# Nanobody recognition of a polyprenyl synthetase

The target is polyprenyl synthetase from Luteimonas fraxinea, possibly a single domain of it.

Target sequence: MELEALLIAALREAGYGPDAIGSAMPRIIRIMQAEDVRIEMGRSLSRKEREYVRLQLELGLNVSEVVAGLQK

Starting nanobody, numbered sequentially along the chain: DVQLQESGGGLVQAGGSLRLSCAASGSVSSIIVMGWWRQAPGKEREFVARIYIGFDTRLADSVKGRFTISIDSAENTLALQMNRLKPEDTAVYYCFAVSDDDYWGQGTQVTVSS

Computed backbone of the complex, before any changes:
């Protein structure tokens, strides 16, 4: 089952309308991806590292690509 | 603001089970991710498990098959069921929540004796 479809269903149950869901989905996905980056790194990230993560995810990089960038 | 309060830690023999709970209060409707990290003496904090709003879960490889994460949406309570505990699971377990910011609880001690 796709993560996006599950998230949309959860947002509908929380009372969000279709326009609000469409507006919120990119932010929610980026928050989820940023958490997965932190998990893959296995440690706390600095403020500078968190900003790097946020910016790279906004550019469309996936979790593995962002992790690779932080490790170099 | 979100406040997190862990409970359920304690001393247990190897092979035993514990269930940790984390109660969330405050601006809880904005929480996207909840989960658990742990820190053993002299080590860095390490990931244990996370859940996205009651459906998608991820567990650390070292605890897969032994730990289960769940959320009680009626109580805004995160749970970690820990089975077949090993001495290496000994750590302070921290609840965390993510919205626009990160929130952490104070931690609860889990001690597994051999």
């Amino acid at each position: 089952m796709e993560l996006e479809a599950l998230l949309i269903a959860a947002l509908r149950e929380a009372g969000y309308g279709p326009d609000a869901i469409g507006s919120a989905m990119p932010r929610i996905i980026r928050i989820m991806q940023a958490e997965d980056v932190r998990i893959e790194m296995g440690r706390s990230l600095s403020r500078k590292e968190r900003e790097y993560v946020r910016l790279q995810l906004e550019l469309g990089l996936n979790v593995s690509e962002v992790v690779a960038g932080l490790q170099k | 603001d979100v406040q997190l309060q862990e409970s359920g830690g304690g001393l247990v023999q190897a092979g035993g089970s514990l269930r940790l709970s984390c109660a969330a209060s405050g601006s809880v409707s904005s929480i996207i991710v909840m989960g658990w990290w742990r820190q053993a003496p002299g080590k860095e904090r390490e990931f244990v498990a996370r859940i996205y709003i009651g459906f998608d879960t991820r567990l650390a490889d070292s605890v897969k098959g032994r730990f289960t994460i769940s959320i009680d949406s009626a109580e805004n309570t995160l749970a970690l069921q820990m089975n077949r505990l090993k001495p290496e699971d000994t750590a302070v377990y921290y609840c965390f929540a993510v919205s626009d910011d990160d929130y952490w609880g104070q931690g609860t001690q889990v001690t597994v004796s051999s």

All structures and binding effects described here are computed predictions, and none has been measured.

## The binder's three CDR loops

Round 1 introduces I32L and V33T into CDR1, and predicted engagement of the target wanes. The mutations reshape one hydrophobic side chain and give its neighbour a hydroxyl. Neither this variant nor the starting design docks reliably, so contacts cannot explain the loss.

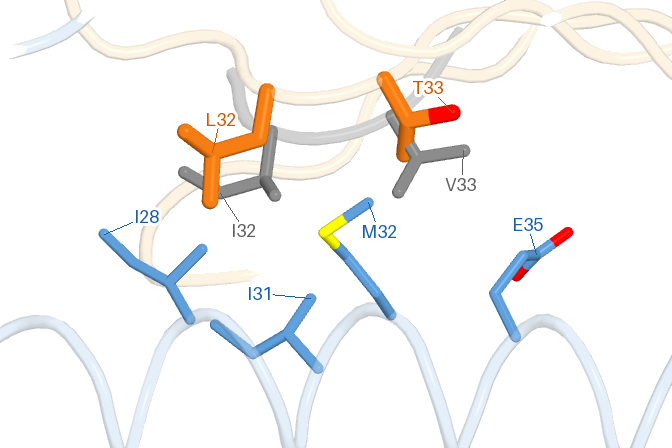
Binder mutations I32L and V33T with target I28, I31, M32 and E35, showing old side chains in gray, new ones in orange and target residues in blue. The close-ups each come from a single predicted structure, whose polar contacts are dashed; only those that persist from model to model count as bonds in the text.

If we introduce R50L and Y52E into CDR2 in round 2, we see looser predicted binding. The loop loses a positive charge and an aromatic ring while gaining an acid, and its placement on the target stays uncertain.

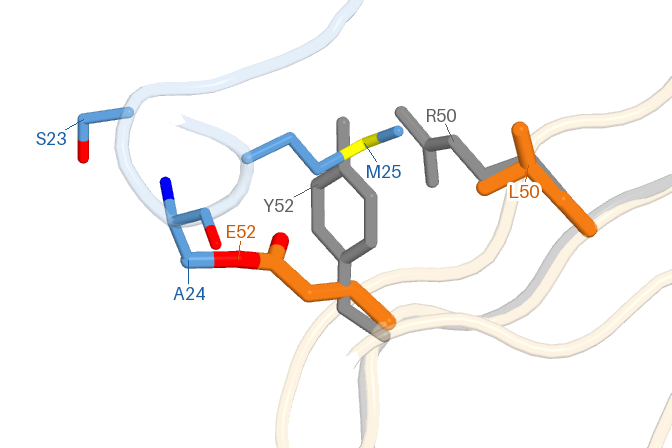
R50L and Y52E with target S23, A24 and M25, the old binder laid onto the new pose.

The round 3 variant, with Y52W in CDR2 and D102L in CDR3, is expected to bind more loosely than the parent sequence, still the starting design. Both mutations add hydrophobic surface, yet no dependable binding mode emerges.

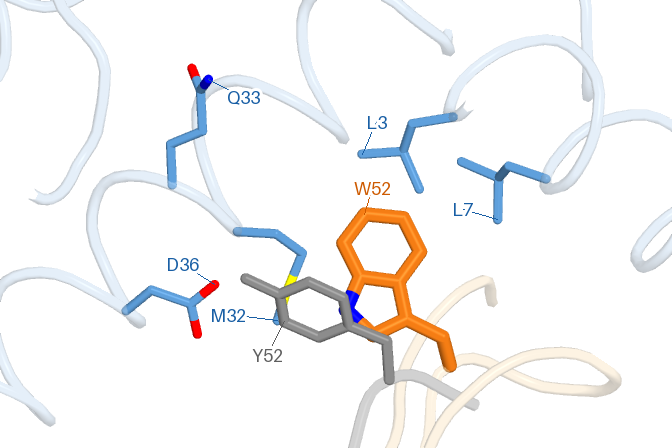
Y52W with target L3, L7, M32, Q33 and D36.

Round 4 pairs V33I with Y52W, and modelled engagement declines. Both side chains grow, but without a trustworthy complex we cannot say whether either is crowded.

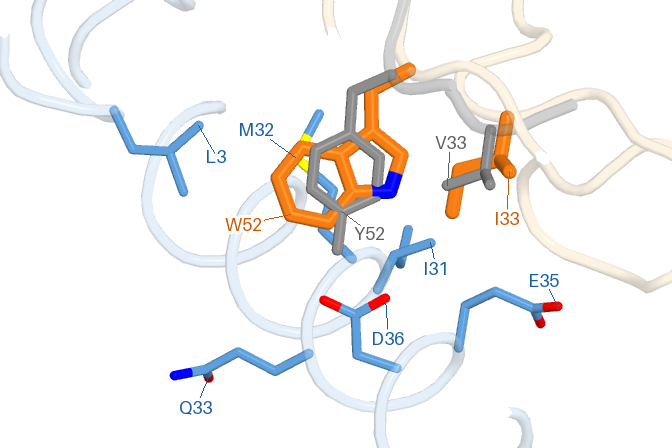
V33I and Y52W with target L3, I31, M32, E35 and D36.

With F55Y in CDR2 and D100R in CDR3, round 5 gives weaker predicted binding. One mutation adds a hydroxyl to a ring and the other reverses a charge. The binder's orientation remains unresolved.

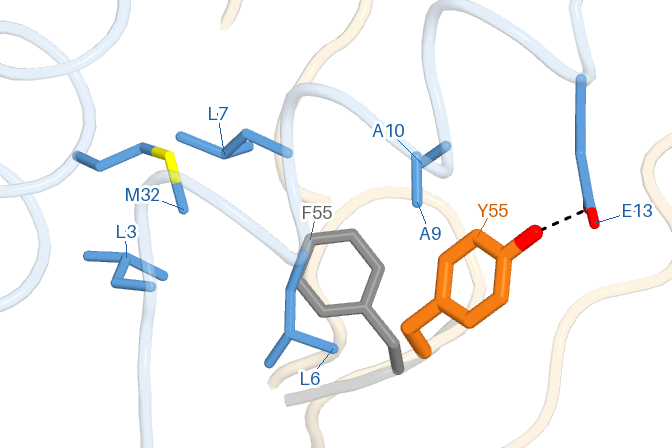
F55Y with target L3, L6, L7, A10 and M32.

Round 6 combines I32A, R50S, F96W and D100Y, and the model rates the variant a looser binder than the parent sequence. Two side chains shrink and two become large aromatics, with no credible docking to separate their effects.

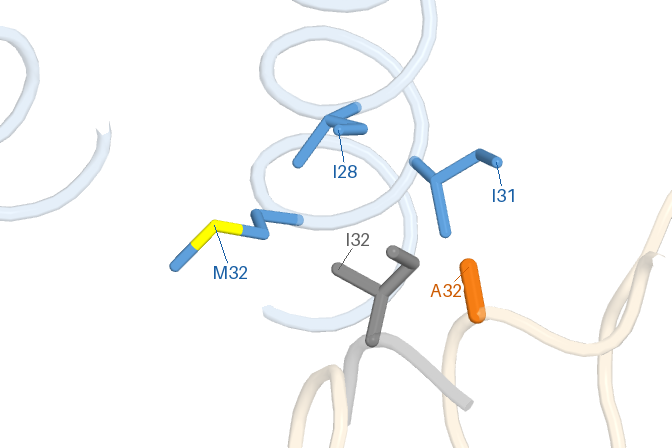
I32A with target I28, I31 and M32.

## The CDR2 face

In round 7, Y52E and F55Y together reduce predicted engagement. Both make CDR2 more polar, although the structure is too uncertain to show whether that is the cause.

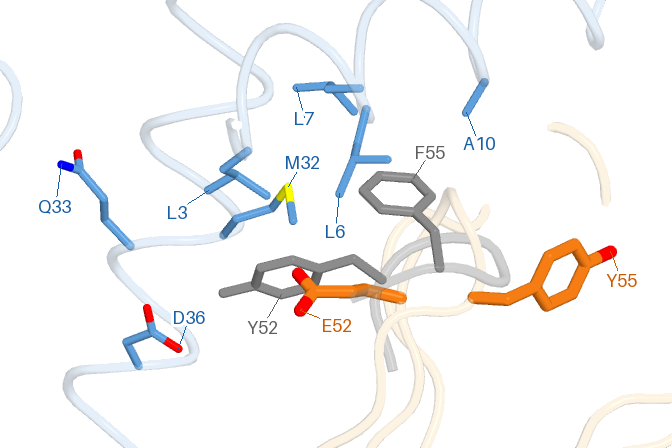
Y52E and F55Y with target L3, L6, A10, M32 and D36.

If we introduce Y52F alone in round 8, computed binding loosens. Removing the hydroxyl is thus unfavorable in this background, but no reliable contacts reveal why.

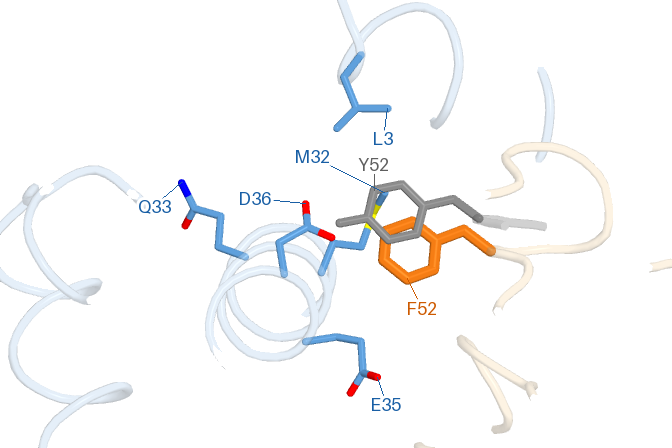
Y52F with target L3, M32, Q33, E35 and D36.

Round 9 tests R58E in CDR2 with V98N in CDR3, a variant predicted to hold the target less tightly than the parent sequence. The charge reversal and the new amide leave the binding mode undefined, and the starting design is retained.

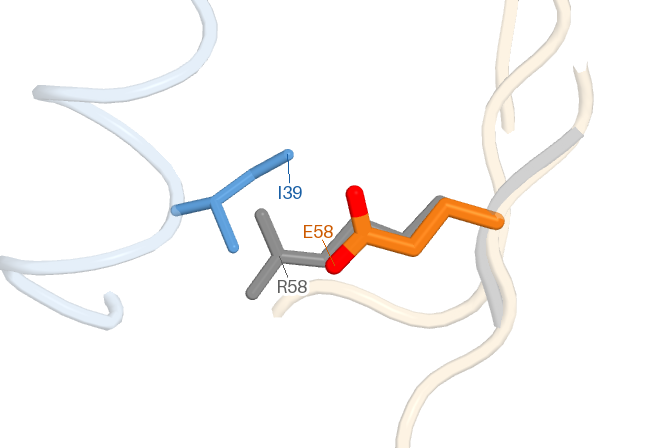
R58E with target I39, the old binder laid onto the new pose.

Round 10 places I53L and F55V in CDR2, and predicted engagement intensifies. The binder, previously without a settled position, now docks convincingly. Its L53 rests against target L7 and L11, while its V55 meets target L6 and A10.

These target residues form a hydrophobic stripe along one helix. Leucine branches farther from the backbone than isoleucine, and valine is much smaller than phenylalanine, so the pair may fit this stripe more closely. Their separate contributions are unknown, and both enter the parent sequence.

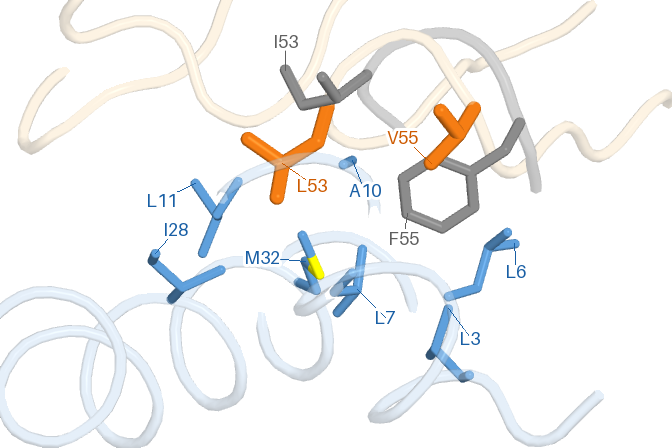
I53L and F55V with target L6, L7, A10 and L11.

## CDR3 and the helix bearing target E35

If we introduce S99N and D102R into CDR3 in round 11, we see tighter predicted binding. Binder position 99 only grazes target R27 and I31, whether serine or asparagine. The larger change is at position 102, where aspartate forms a salt bridge with target R38. Arginine instead pairs with target E35 and lies against R38, despite their shared positive charge. Binder Y52 also loses its packing against target E35.

The long arginine side chain plausibly supplies enough ion pairing and packing to offset the repulsion, though the two mutations are not tested separately. Both are carried forward.

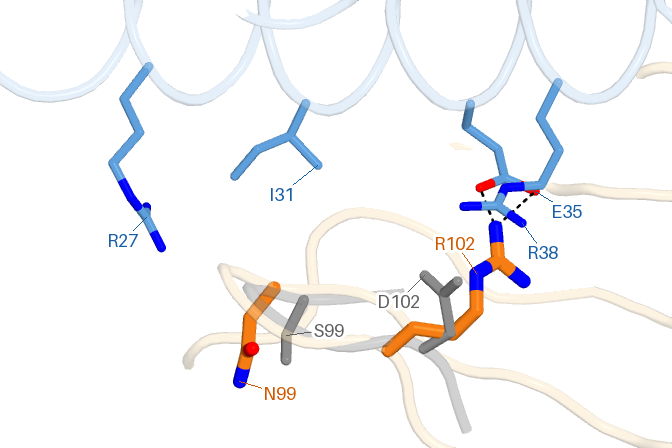
S99N and D102R with target R27, I31, E35 and R38.

The round 12 variant, F96L, is expected to bind more tightly than the parent sequence. The phenylalanine at this CDR3 position presses against target E35, whereas leucine makes only marginal contact. Binder V98 now packs against target E35 and binder V33 against target M32, while binder R50 loses contact with target I39.

The smaller side chain may let its neighbours settle closer to the helix. F96L is kept, showing that a residue can contribute more by touching the target less.

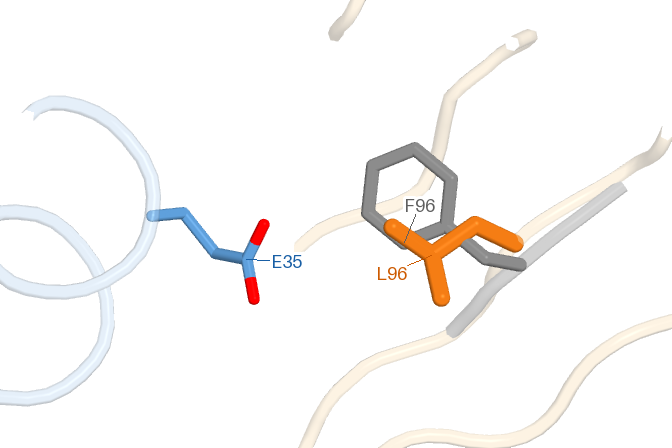
F96L with target E35.

Round 13 combines L53I with R102Y, and modelled engagement falls sharply. In the parent sequence, binder L53 reaches target L7, L11 and M32, but isoleucine retains only L7. Tyrosine at 102 still lies against target R38 and hydrogen-bonds to it and to E35, but cannot form the salt bridge. Binder V55 also loses target L6, and binder V98 loses target E35.

New packing by binder W37, R50 and Y52, against target R38, I39 and L3 respectively, evidently does not compensate. Poorer hydrophobic fit and the missing ion pair could both contribute, and neither mutation is kept.

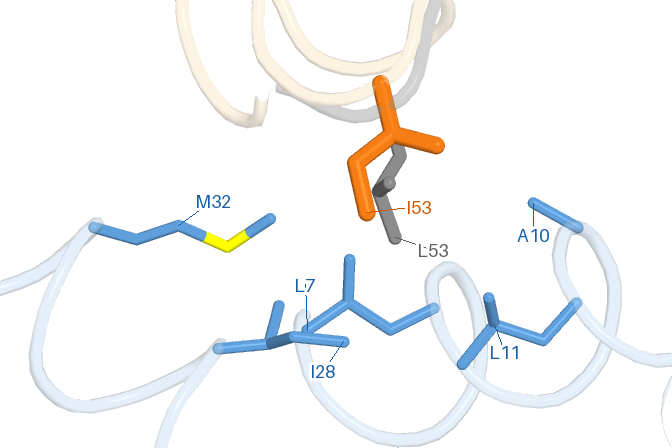
L53I with target L7, A10, L11, I28 and M32.

## The loops around target M32 and E35

If we introduce S30G, I31L and V33I into CDR1 and Y52T into CDR2 in round 14, predicted binding tightens. Binder G30 brushes target R27, where serine has no stable contact, and binder position 31 makes no persistent contact with either side chain. Binder I33 keeps valine's contacts with target M32 and E35 and adds target I31.

Binder T52 still packs against target M32, but gives up tyrosine's packing against target D36 and its hydrogen bonds to D36 and the M32 backbone. Meanwhile, binder L53 gains target I28, and binder I32 loses target M32. Better hydrophobic fit may outweigh the lost hydrogen bonds, although no single mutation can be credited. V33I, for instance, also appears in the weaker round 4 variant. All four join the parent sequence.

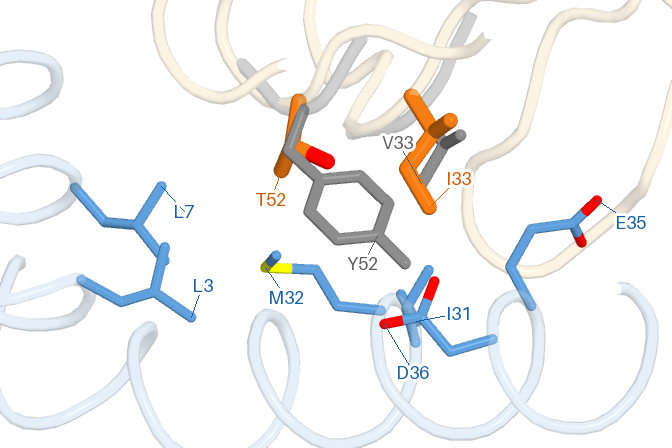
V33I and Y52T with target L3, L7, I31, M32, E35 and D36.

The round 15 variant, G30N with T52R, is predicted to bind far more loosely than the parent sequence. Binder G30 lightly touches target R27 and binder T52 sits against target M32, but their replacement leaves no reliable complex. A long, charged arginine may be hard to accommodate beside the methionine, or the loop may need glycine's flexibility. Both mutations are discarded.

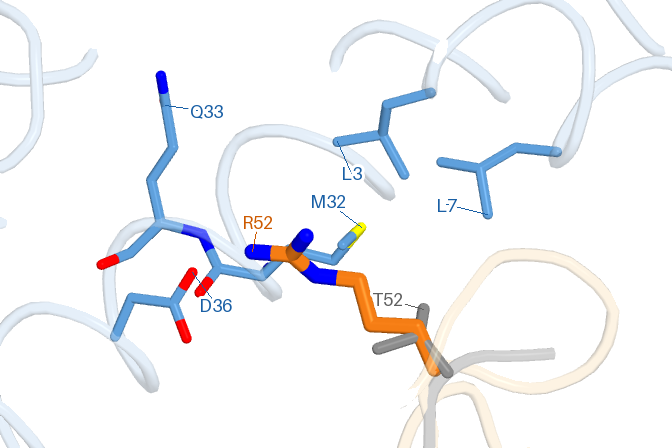
T52R with target L3, L7, M32, Q33 and D36, the variant laid onto the earlier design's pose.

Round 16 introduces R102Q alone, and predicted engagement wanes. Glutamine relieves the repulsion with target R38 and hydrogen-bonds to it, but forfeits the packing against R38 and the salt bridge to target E35. Binder E44 gains contact with target R43, and binder R50 gains a hydrogen bond to the backbone of target M32.

Arginine's ion pair and packing therefore appear to be worth more than the cost of the nearby like charge, a reading consistent with round 13. The parent sequence keeps R102.

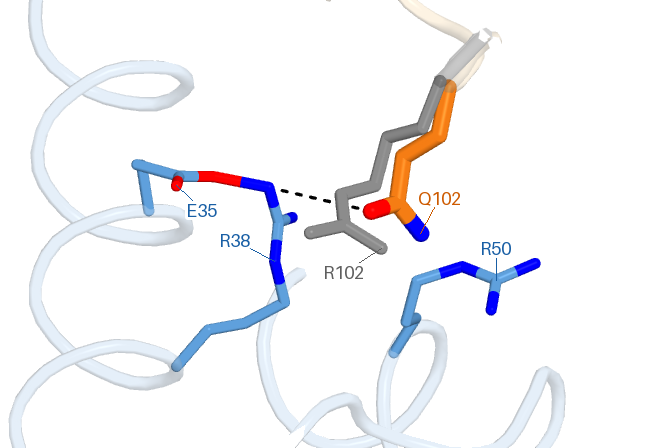
R102Q with target E35, R38 and R50.

If we introduce G30D, I32S, L53I and L96F in round 17, we see much looser predicted binding. In the parent sequence, binder I32 packs against target I28 and I31, and binder L53 against target L7, L11 and I28. Binder G30 and L96 only skim target R27 and E35, respectively.

The variant has no dependable docking. It puts a small polar residue at a hydrophobic contact and reverses two earlier mutations, so several causes are plausible, and it is not carried forward.

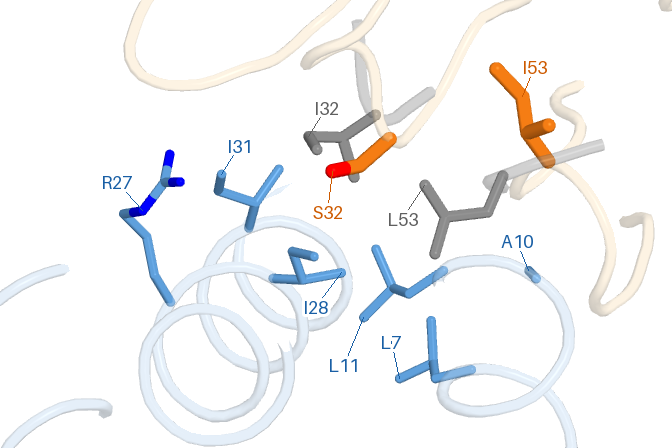
I32S and L53I with target L7, A10, L11, R27, I28 and I31.

## The complex as a whole

The best design is the round 14 variant, carrying S30G, I31L, V33I, Y52T, I53L, F55V, F96L, S99N and D102R. Its modelled interface is well defined, and it is predicted to bind far better than the starting design.

Final sequence: DVQLQESGGGLVQAGGSLRLSCAASGSVSGLIIMGWWRQAPGKEREFVARITLGVDTRLADSVKGRFTISIDSAENTLALQMNRLKPEDTAVYYCLAVNDDRYWGQGTQVTVSS

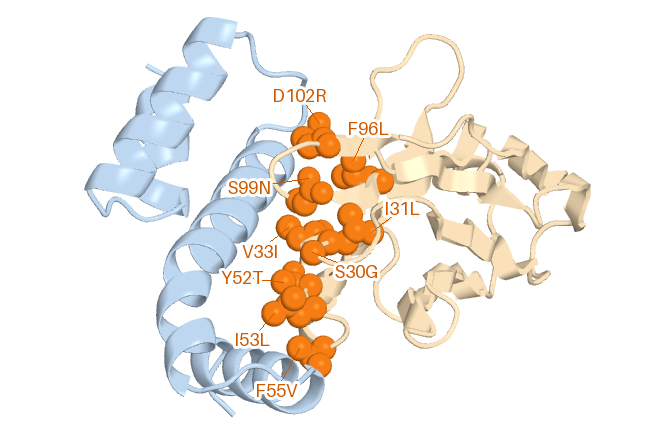
The final complex, with the target in pale blue, the binder in pale orange and side chains that differ from the start as orange spheres.

## What the target asks of a binder

The predictions favor aliphatic side chains of moderate size against the target's hydrophobic helical surface. Binder L53 covers target L7, L11 and I28, and binder V55 covers target L6 and A10. Binder I32 and I33 between them span target I28, I31, M32 and E35, with a compact T52 beside target M32. In the framework, aromatic W37 and F47 meet target I39.

Around this core, the modelled interface pairs opposite charges. Binder R50 bridges to target D36, binder R58 to target D36 and E40, binder D100 to target R27, and binder R102 to target E35.

Single mutations give the clearest guidance, favoring leucine over phenylalanine at binder position 96, arginine over glutamine at 102 and, in the starting design, tyrosine over phenylalanine at 52. Combined mutations argue more tentatively against isoleucine at 53, small residues at 32, charged residues or tryptophan at 52, and replacing the charged residues at 50, 58 and 100.